How does a small protein grip a surface where greasy side chains lie right beside charged ones? That was the problem posed by this site on a type IV pilus assembly PilZ domain protein from Candidatus Omnitrophota. Its strands displayed leucines and isoleucines among arginines and a glutamate, with a glycine-rich loop alongside. Covering hydrophobic groups is generally favorable, but taking water away from a charge is costly unless a partner replaces it.

The target sequence: MPRIKTHVPIRYKKLHGGESSEGCGSLSKNISTGGIHFRTNEFISMASRLILEIDLPMLNKPIRAISKVAWIRKAGSSDDYEVGNQFLEISKKDKALLSEYVDSVSLYNNEGTTPTEKK

The starting design, a 68-residue helical minibinder: NLRELREKAQDERFEVLIEYYEIEDKLSSGEDITVYQYLMEIRKYIGKGDYKKARKLLKELEKYLEKQ

Predicted complex (target, then binder):
């Protein structure tokens, strides 16, 4: 049974970057409150610090965080990279919102598609 | 109202933390003890919510680094 993945856009700005310090990507399927994994079309150096804006569904404004790249690897056959990030700073409010989202996604994925047909 | 004031304070904290990490990211290994003392004091005032003092210290640190 296929799992349904939620698209979550992520914008990032590299701290101490030049003119081309900004990028974007999308959240990969592994979400936690301690960090996030996202996919992007550019290489990002290990240990880079990023300002993240994470567009969770149902929110009027993005969650913001400061993170450090813990690992990066090439994903797929061309210019795709998967980036593992550890949060350095995230507000209590935004962390709670992320936690709620992670919990809802975990329940959804662990039980397959949303069970609506018998309810 | 109080909820709006708390949200603005959390946003200001985040902006000051960005400024802090931007300076810390510029540091090379082997900076002198004065730089690390500034960093400690800045984190202290951020933790206390005194963002005016934290930003003042960030500016002082930036000036100190320019003279090295």

Every structure, gain, loss and tie described here was a computational estimate rather than a measurement.

At the start, the binder met the target with its first helix. Binder F14 lay against target R64, A65 and I66, while binder I18 covered target I51 and I66. Binder Y21 reached across target R49, I66, L88 and E89, hydrogen bonding to the last. Around them, binder L17 touched target E89, binder E22 touched target L15, and binder E15 and E24 formed salt bridges with target R64 and R49, respectively. In each round, a script mutated the template, meaning the best design so far, and the variant was compared with it.

In round 1, Y21K/E22D rendered the binder less potent in its predicted binding. No reliable pose emerged, so the new contacts were unknown. Lysine lacks the broad ring that Y21 had spread over the target, and aspartate has less reach toward target L15 than glutamate. Either mutation could have been responsible.

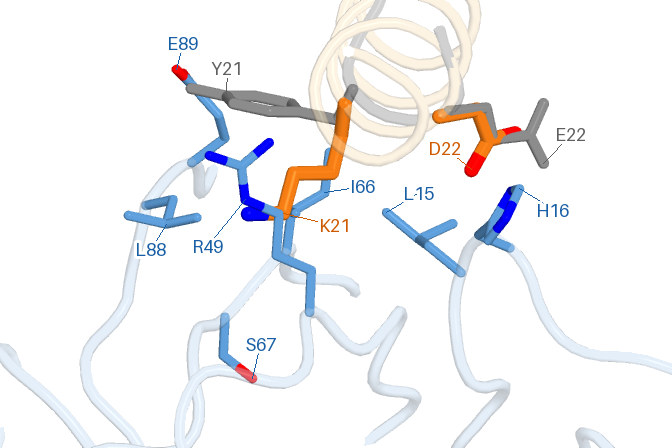
Y21K/E22D laid onto the template's pose, with old side chains in gray, new ones in orange and target residues, including L15, R49, I66 and E89, in blue. The close-ups each come from a single predicted structure, whose polar contacts are dashed; some don't hold up in repeat predictions, and the text doesn't count them.

For round 2, our calculations indicated that I18V/T34Q/K56I favored complex formation. Valine, one carbon smaller than isoleucine, still covered target I51 and I66. Binder positions 34 and 56, on the second and third helices, had no lasting contact with the target before or after. The contacts did not explain the gain, and all three mutations entered the template together.

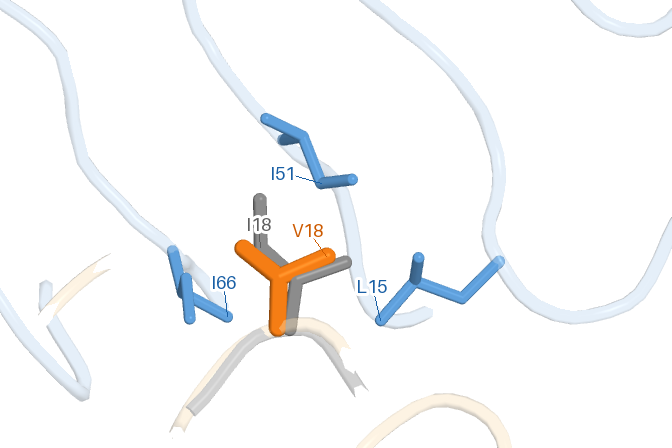
I18V with target L15, I51 and I66.

The Q10E variant's predicted affinity increased in round 3. Binder Q10 had rested against target S91, whereas the glutamate had no steady partner. A longer-range attraction to the nearby target lysines, K92 and K93, was one possible reason for the gain. Q10E was carried forward.

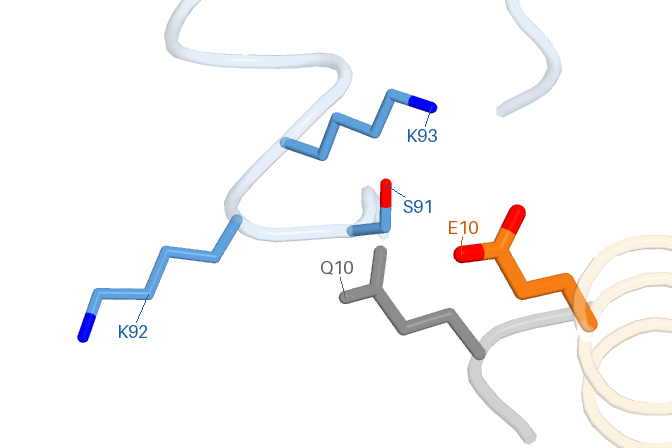
Q10E with target S91, K92 and K93.

In round 4, the computed affinity conferred by S28N/K53M trailed that of the template. Binder position 28 sat in a loop and position 53 in the third helix, and neither engaged the target in either form. The interface offered no explanation, and both mutations were dropped.

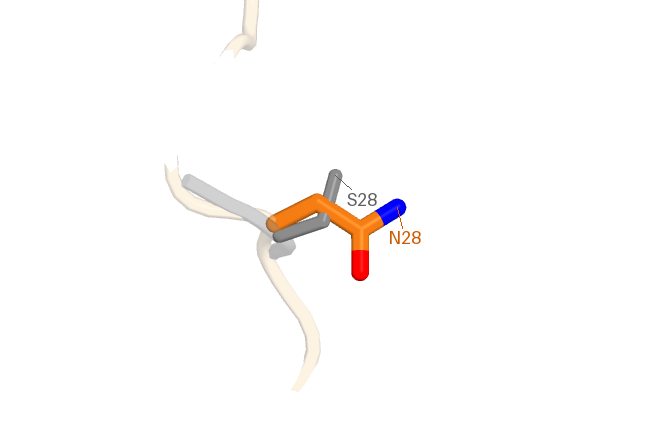
S28N, with the old binder laid onto the new pose and no target residue close enough to draw.

Under E22A/I56V/Y64F, in round 5, modelled binding was worse. Alanine only grazed target L15, where binder E22 had packed, and the two third-helix positions stayed out of the interface. Elsewhere, binder E10 gained a hydrogen bond to the backbone of target K93, but a salt bridge from the binder's second-helix R43 to target E89 disappeared. The loss could not be pinned on any one mutation.

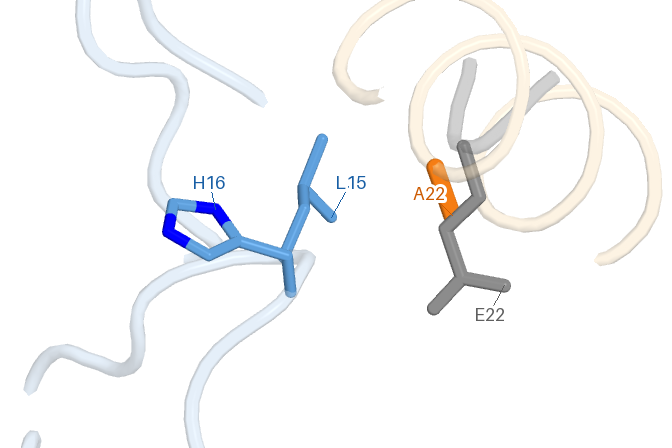
E22A with target L15 and H16.

Round 6 tried E22K/D25F, and in silico its affinity declined steeply, with no dependable pose. In the template, binder D25 had leaned on target H16, hydrogen bonded to it and paired with target R49. Phenylalanine could supply neither polar interaction. Together, the mutations also removed two negative charges and added a positive one near that arginine, plausibly a poor match.

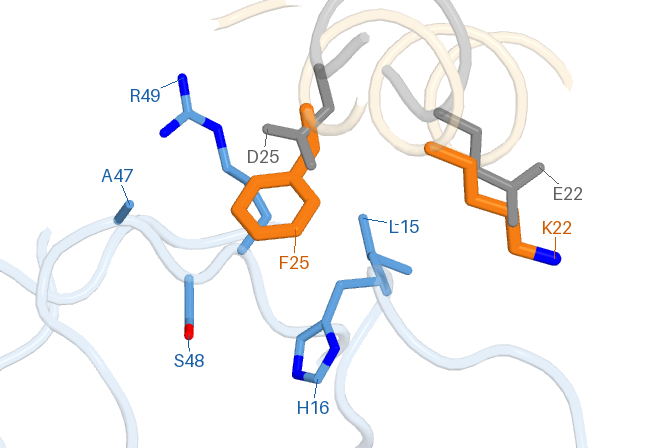
E22K/D25F with target L15, H16, A47, S48 and R49.

In round 7, E7Q/D11R/F14Y was predicted to render the binder far less potent at binding the target. The variant could not be placed with confidence. Binder E7 had only brushed target K61, but D11 had formed a salt bridge with target R64, so an arginine there would have faced a like charge. Tyrosine also added a hydroxyl to the ring lying over target I51 and I66. Both were reasonable suspects, though neither was tested alone.

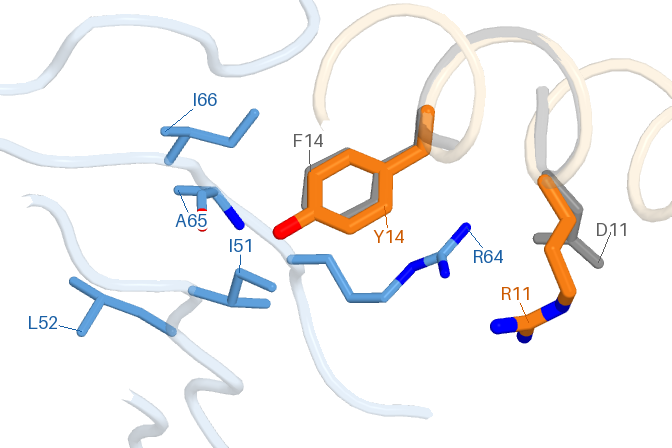
D11R/F14Y laid onto the template's pose, with target I51, R64, A65 and I66.

Our calculations for round 8 indicated that E31P/K53M strongly disfavored complex formation. Neither original residue had held on to the target, and the variant gave no trustworthy pose, so contacts could not account for the result. Proline restricts the backbone, and in the loop after the first helix it may have disturbed the binder's own shape.

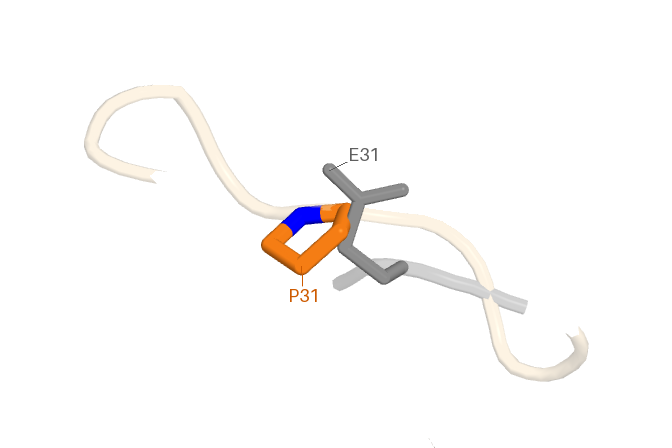
E31P, with no target residue near enough to show.

In round 9, the F14I/Y21F/R43P variant's computed affinity decreased sharply, and its placement was uncertain. Isoleucine replaced the flat ring that had covered target I51 and R64 through I66. The other mutations removed the groups that bonded to target E89: the hydroxyl of binder Y21 and the positive charge of binder R43. Proline may also have strained the second helix, leaving several inseparable causes.

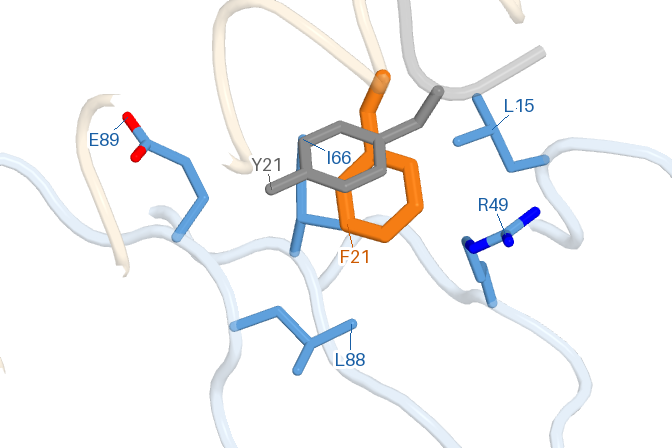
Y21F with target L15, R49, I66, L88 and E89.

The predicted affinity conferred by E15R/E24Y, in round 10, fell short of the template's. Binder E15 had by now been only skimming target R64, and arginine found no stable contact. Tyrosine at position 24 packed against target R49 in place of the salt bridge. Binder V18 and D25 gained packing against target L15 and R49, respectively, but this apparently did not repay the loss of two acids near the target's arginines.

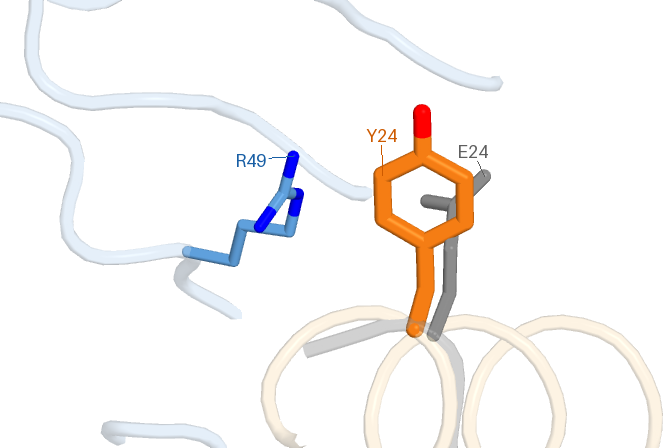
E24Y with target R49.

Under E22K alone, in round 11, modelled binding was essentially unaffected. Lysine kept the contact with target L15 and also reached target G18. Meanwhile, binder Y21 lost its packing against target R49, and binder D25 lost both its packing against target H16 and its salt bridge to target R49. The template stayed as it was. Position 22 evidently did not need a negative charge, suggesting that the drop in round 6 came from D25F or from the combination.

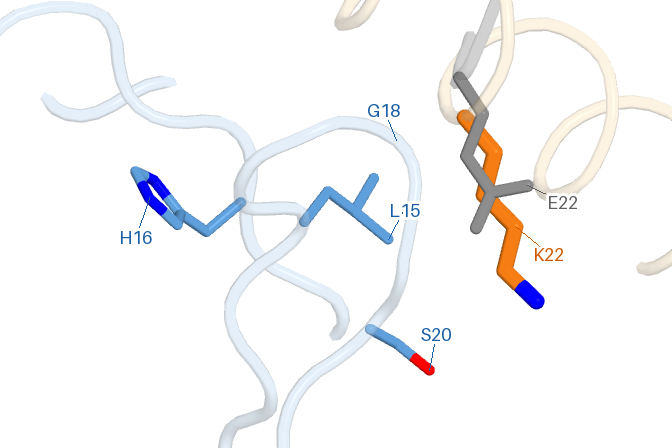
E22K with target L15, H16, G18 and S20.

Round 12 introduced L17E, and in silico affinity declined relative to the template. Leucine had lain against target E89, and glutamate did too, bringing two negative charges together. Binder Y21 lost its hydrogen bond and packing with E89, and binder E22 lost contact with target L15. Repulsion at one position seemed to have unsettled its neighbors along the helix.

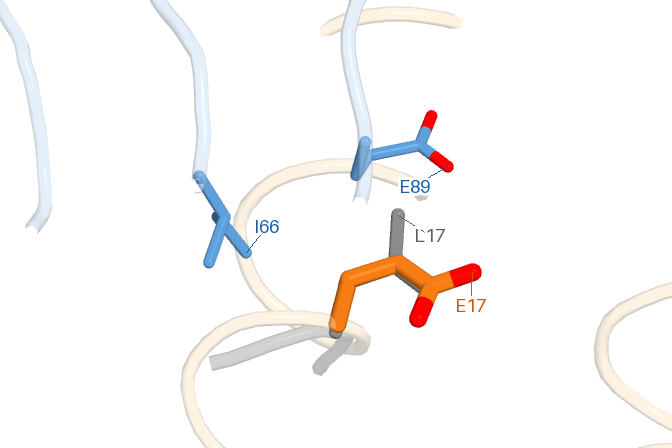
L17E with target I66 and E89.

In round 13, E22A/D25T rendered the binder far more potent in its predicted binding. Threonine gave up the aspartate's salt bridge to target R49 and hydrogen bond to target H16. It nestled against target L15, H16 and R49 and hydrogen bonded to the backbone of target G17 and G18. Binder A22 only lightly touched target L15 and G18, while binder K26 gained packing against both glycines.

Glycine leaves its backbone unusually accessible, and threonine carries both a hydrogen-bonding hydroxyl and a methyl group for packing. The small alanine may have made room for this close approach. However, E22A had been part of a losing variant in round 5, and D25T was not tried alone, so the credit belonged to the pair. Both joined the template.

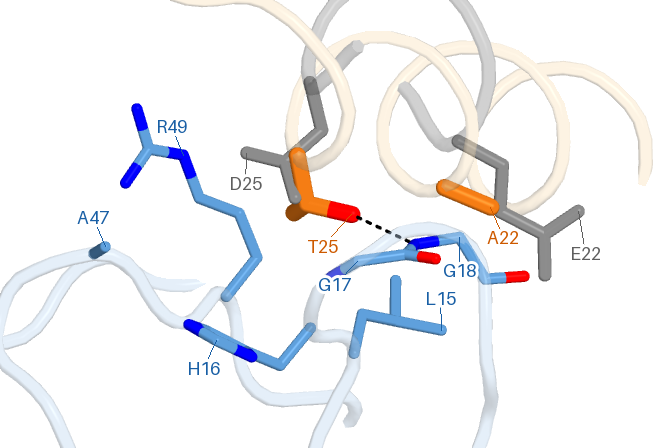
E22A/D25T with target L15, H16, G17, G18 and R49.

For round 14, our calculations indicated that D11S/Y21F/K26E heavily disfavored complex formation, and no convincing pose was found. Serine removed the charge that had paired with target R64, phenylalanine removed the hydroxyl that had bonded to target E89, and glutamate reversed the charge beside target G17 and G18. As in round 9, Y21F came with other mutations, so the value of the hydroxyl alone remained unknown.

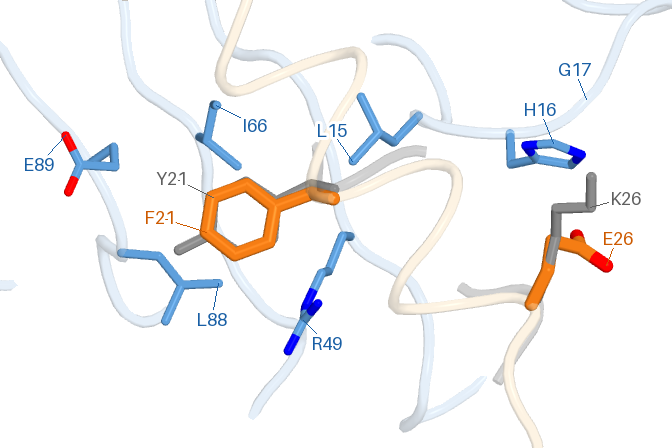
Y21F/K26E with target residues including G17, R49, I66 and E89.

The L27I variant's predicted affinity decreased greatly in round 15. This binder loop position made no sustained contact with the target as either residue, yet nearby T25 lost its packing against target L15. Isoleucine branches closer to the backbone than leucine, and it may have shifted the end of the first helix. The contacts explained so large a drop only in part.

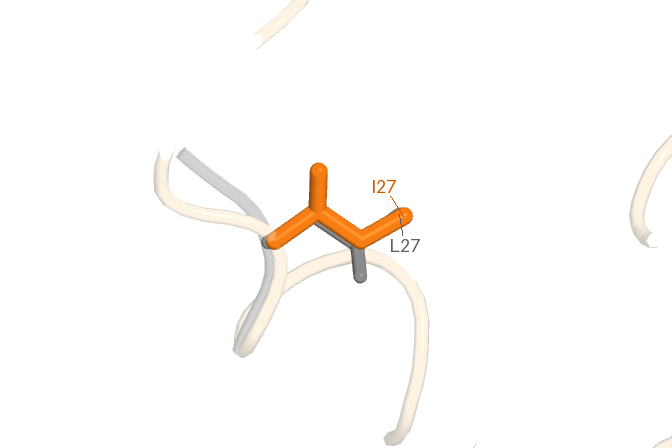
L27I, with no target residue within drawing distance.

In round 16, the computed affinity conferred by Y20K/T25D/K53M trailed the template's by a wide margin, and the pose was unresolved. Binder Y20 and K53 had lacked steady target partners, whereas T25 had been fitted against the target's glycine loop. Restoring aspartate may have spoiled that fit. Earlier templates had docked with D25, though, so the accompanying mutations or the alanine now at position 22 probably mattered too.

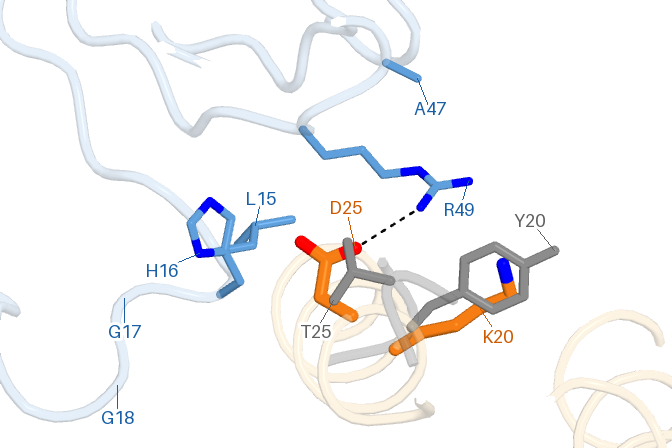
Y20K/T25D with target L15, H16, G17, G18 and R49.

Under A22Q, in round 17, predicted binding was much worse. Glutamine packed against target L15 more fully than alanine had, but binder T25 lost its hydrogen bond to the backbone of target G18 and its packing against target H16 and R49. This single mutation supported the idea that, with threonine at position 25, a longer side chain at position 22 got in its neighbor's way.

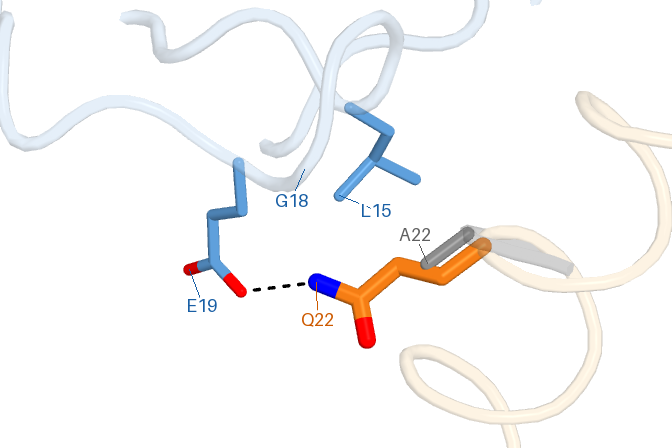
A22Q with target L15, G18 and E19.

Round 18 tried E7L/E10A/F14W, and in silico its affinity fell far below the template's. Tryptophan covered the same target residues as phenylalanine: I51, R64, A65 and I66. Leucine lost binder E7's faint contacts with target K61 and K93, and alanine at position 10 still brushed target R64 but no longer K93. These small contact changes hardly explained the drop. Removing two acids near basic residues, or fitting in a larger ring, could have contributed.

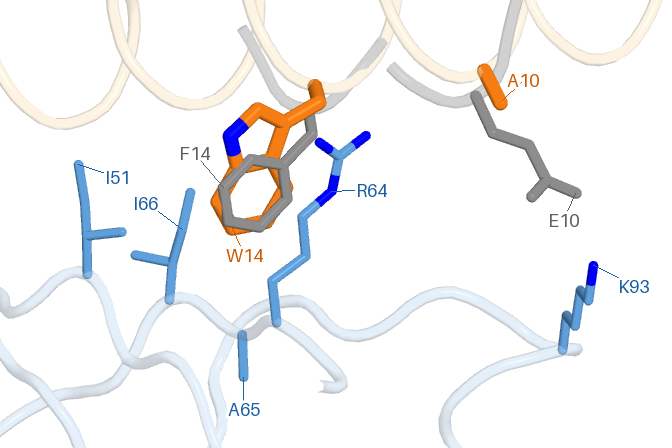
E10A/F14W with target I51, R64, A65, I66 and K93.

The best design overall was the template from round 13, carrying Q10E/I18V/E22A/D25T/T34Q/K56I. Its predicted binding was far better than that of the starting design, and its interface was modelled with confidence.

Its sequence: NLRELREKAEDERFEVLVEYYAIETKLSSGEDIQVYQYLMEIRKYIGKGDYKKARILLKELEKYLEKQ

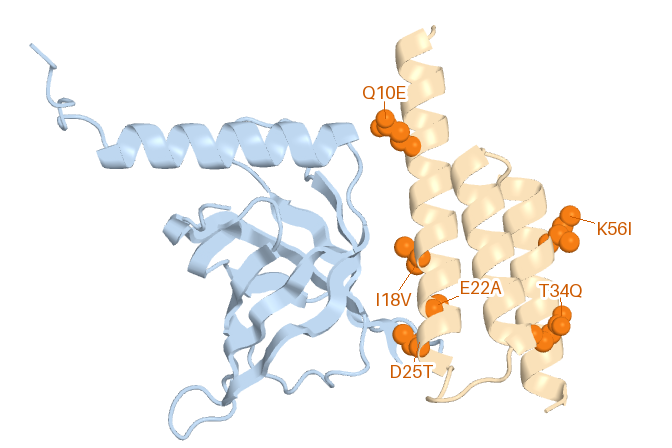
The whole final complex, with the target in pale blue, the binder in pale orange and the side chains that differ from the start as orange spheres.

For this target, the predictions favored a helix that laid hydrophobic side chains across the strands. Binder F14 and V18 covered target I51 and I66, and binder Y21 spanned target R49, I66 and L88 while hydrogen bonding to E89. Complementary charges bordered this core, with binder D11 facing target R64, E24 facing target R49 and R43 facing target E89. Glutamate was preferred to glutamine at binder position 10, and uncharged leucine to glutamate at position 17. At the target's glycine loop, the favored arrangement was a small A22 beside a T25 that bonded to the backbone, with K26 resting alongside.

The predictions argued against an acid next to target E89, a longer side chain at binder position 22 once T25 was present, and isoleucine in place of the binder's loop residue L27. Variants that replaced binder F14 or Y21, removed the acids at positions 11 or 24, or introduced proline also fared poorly, although those mutations were only ever tested in combination with others.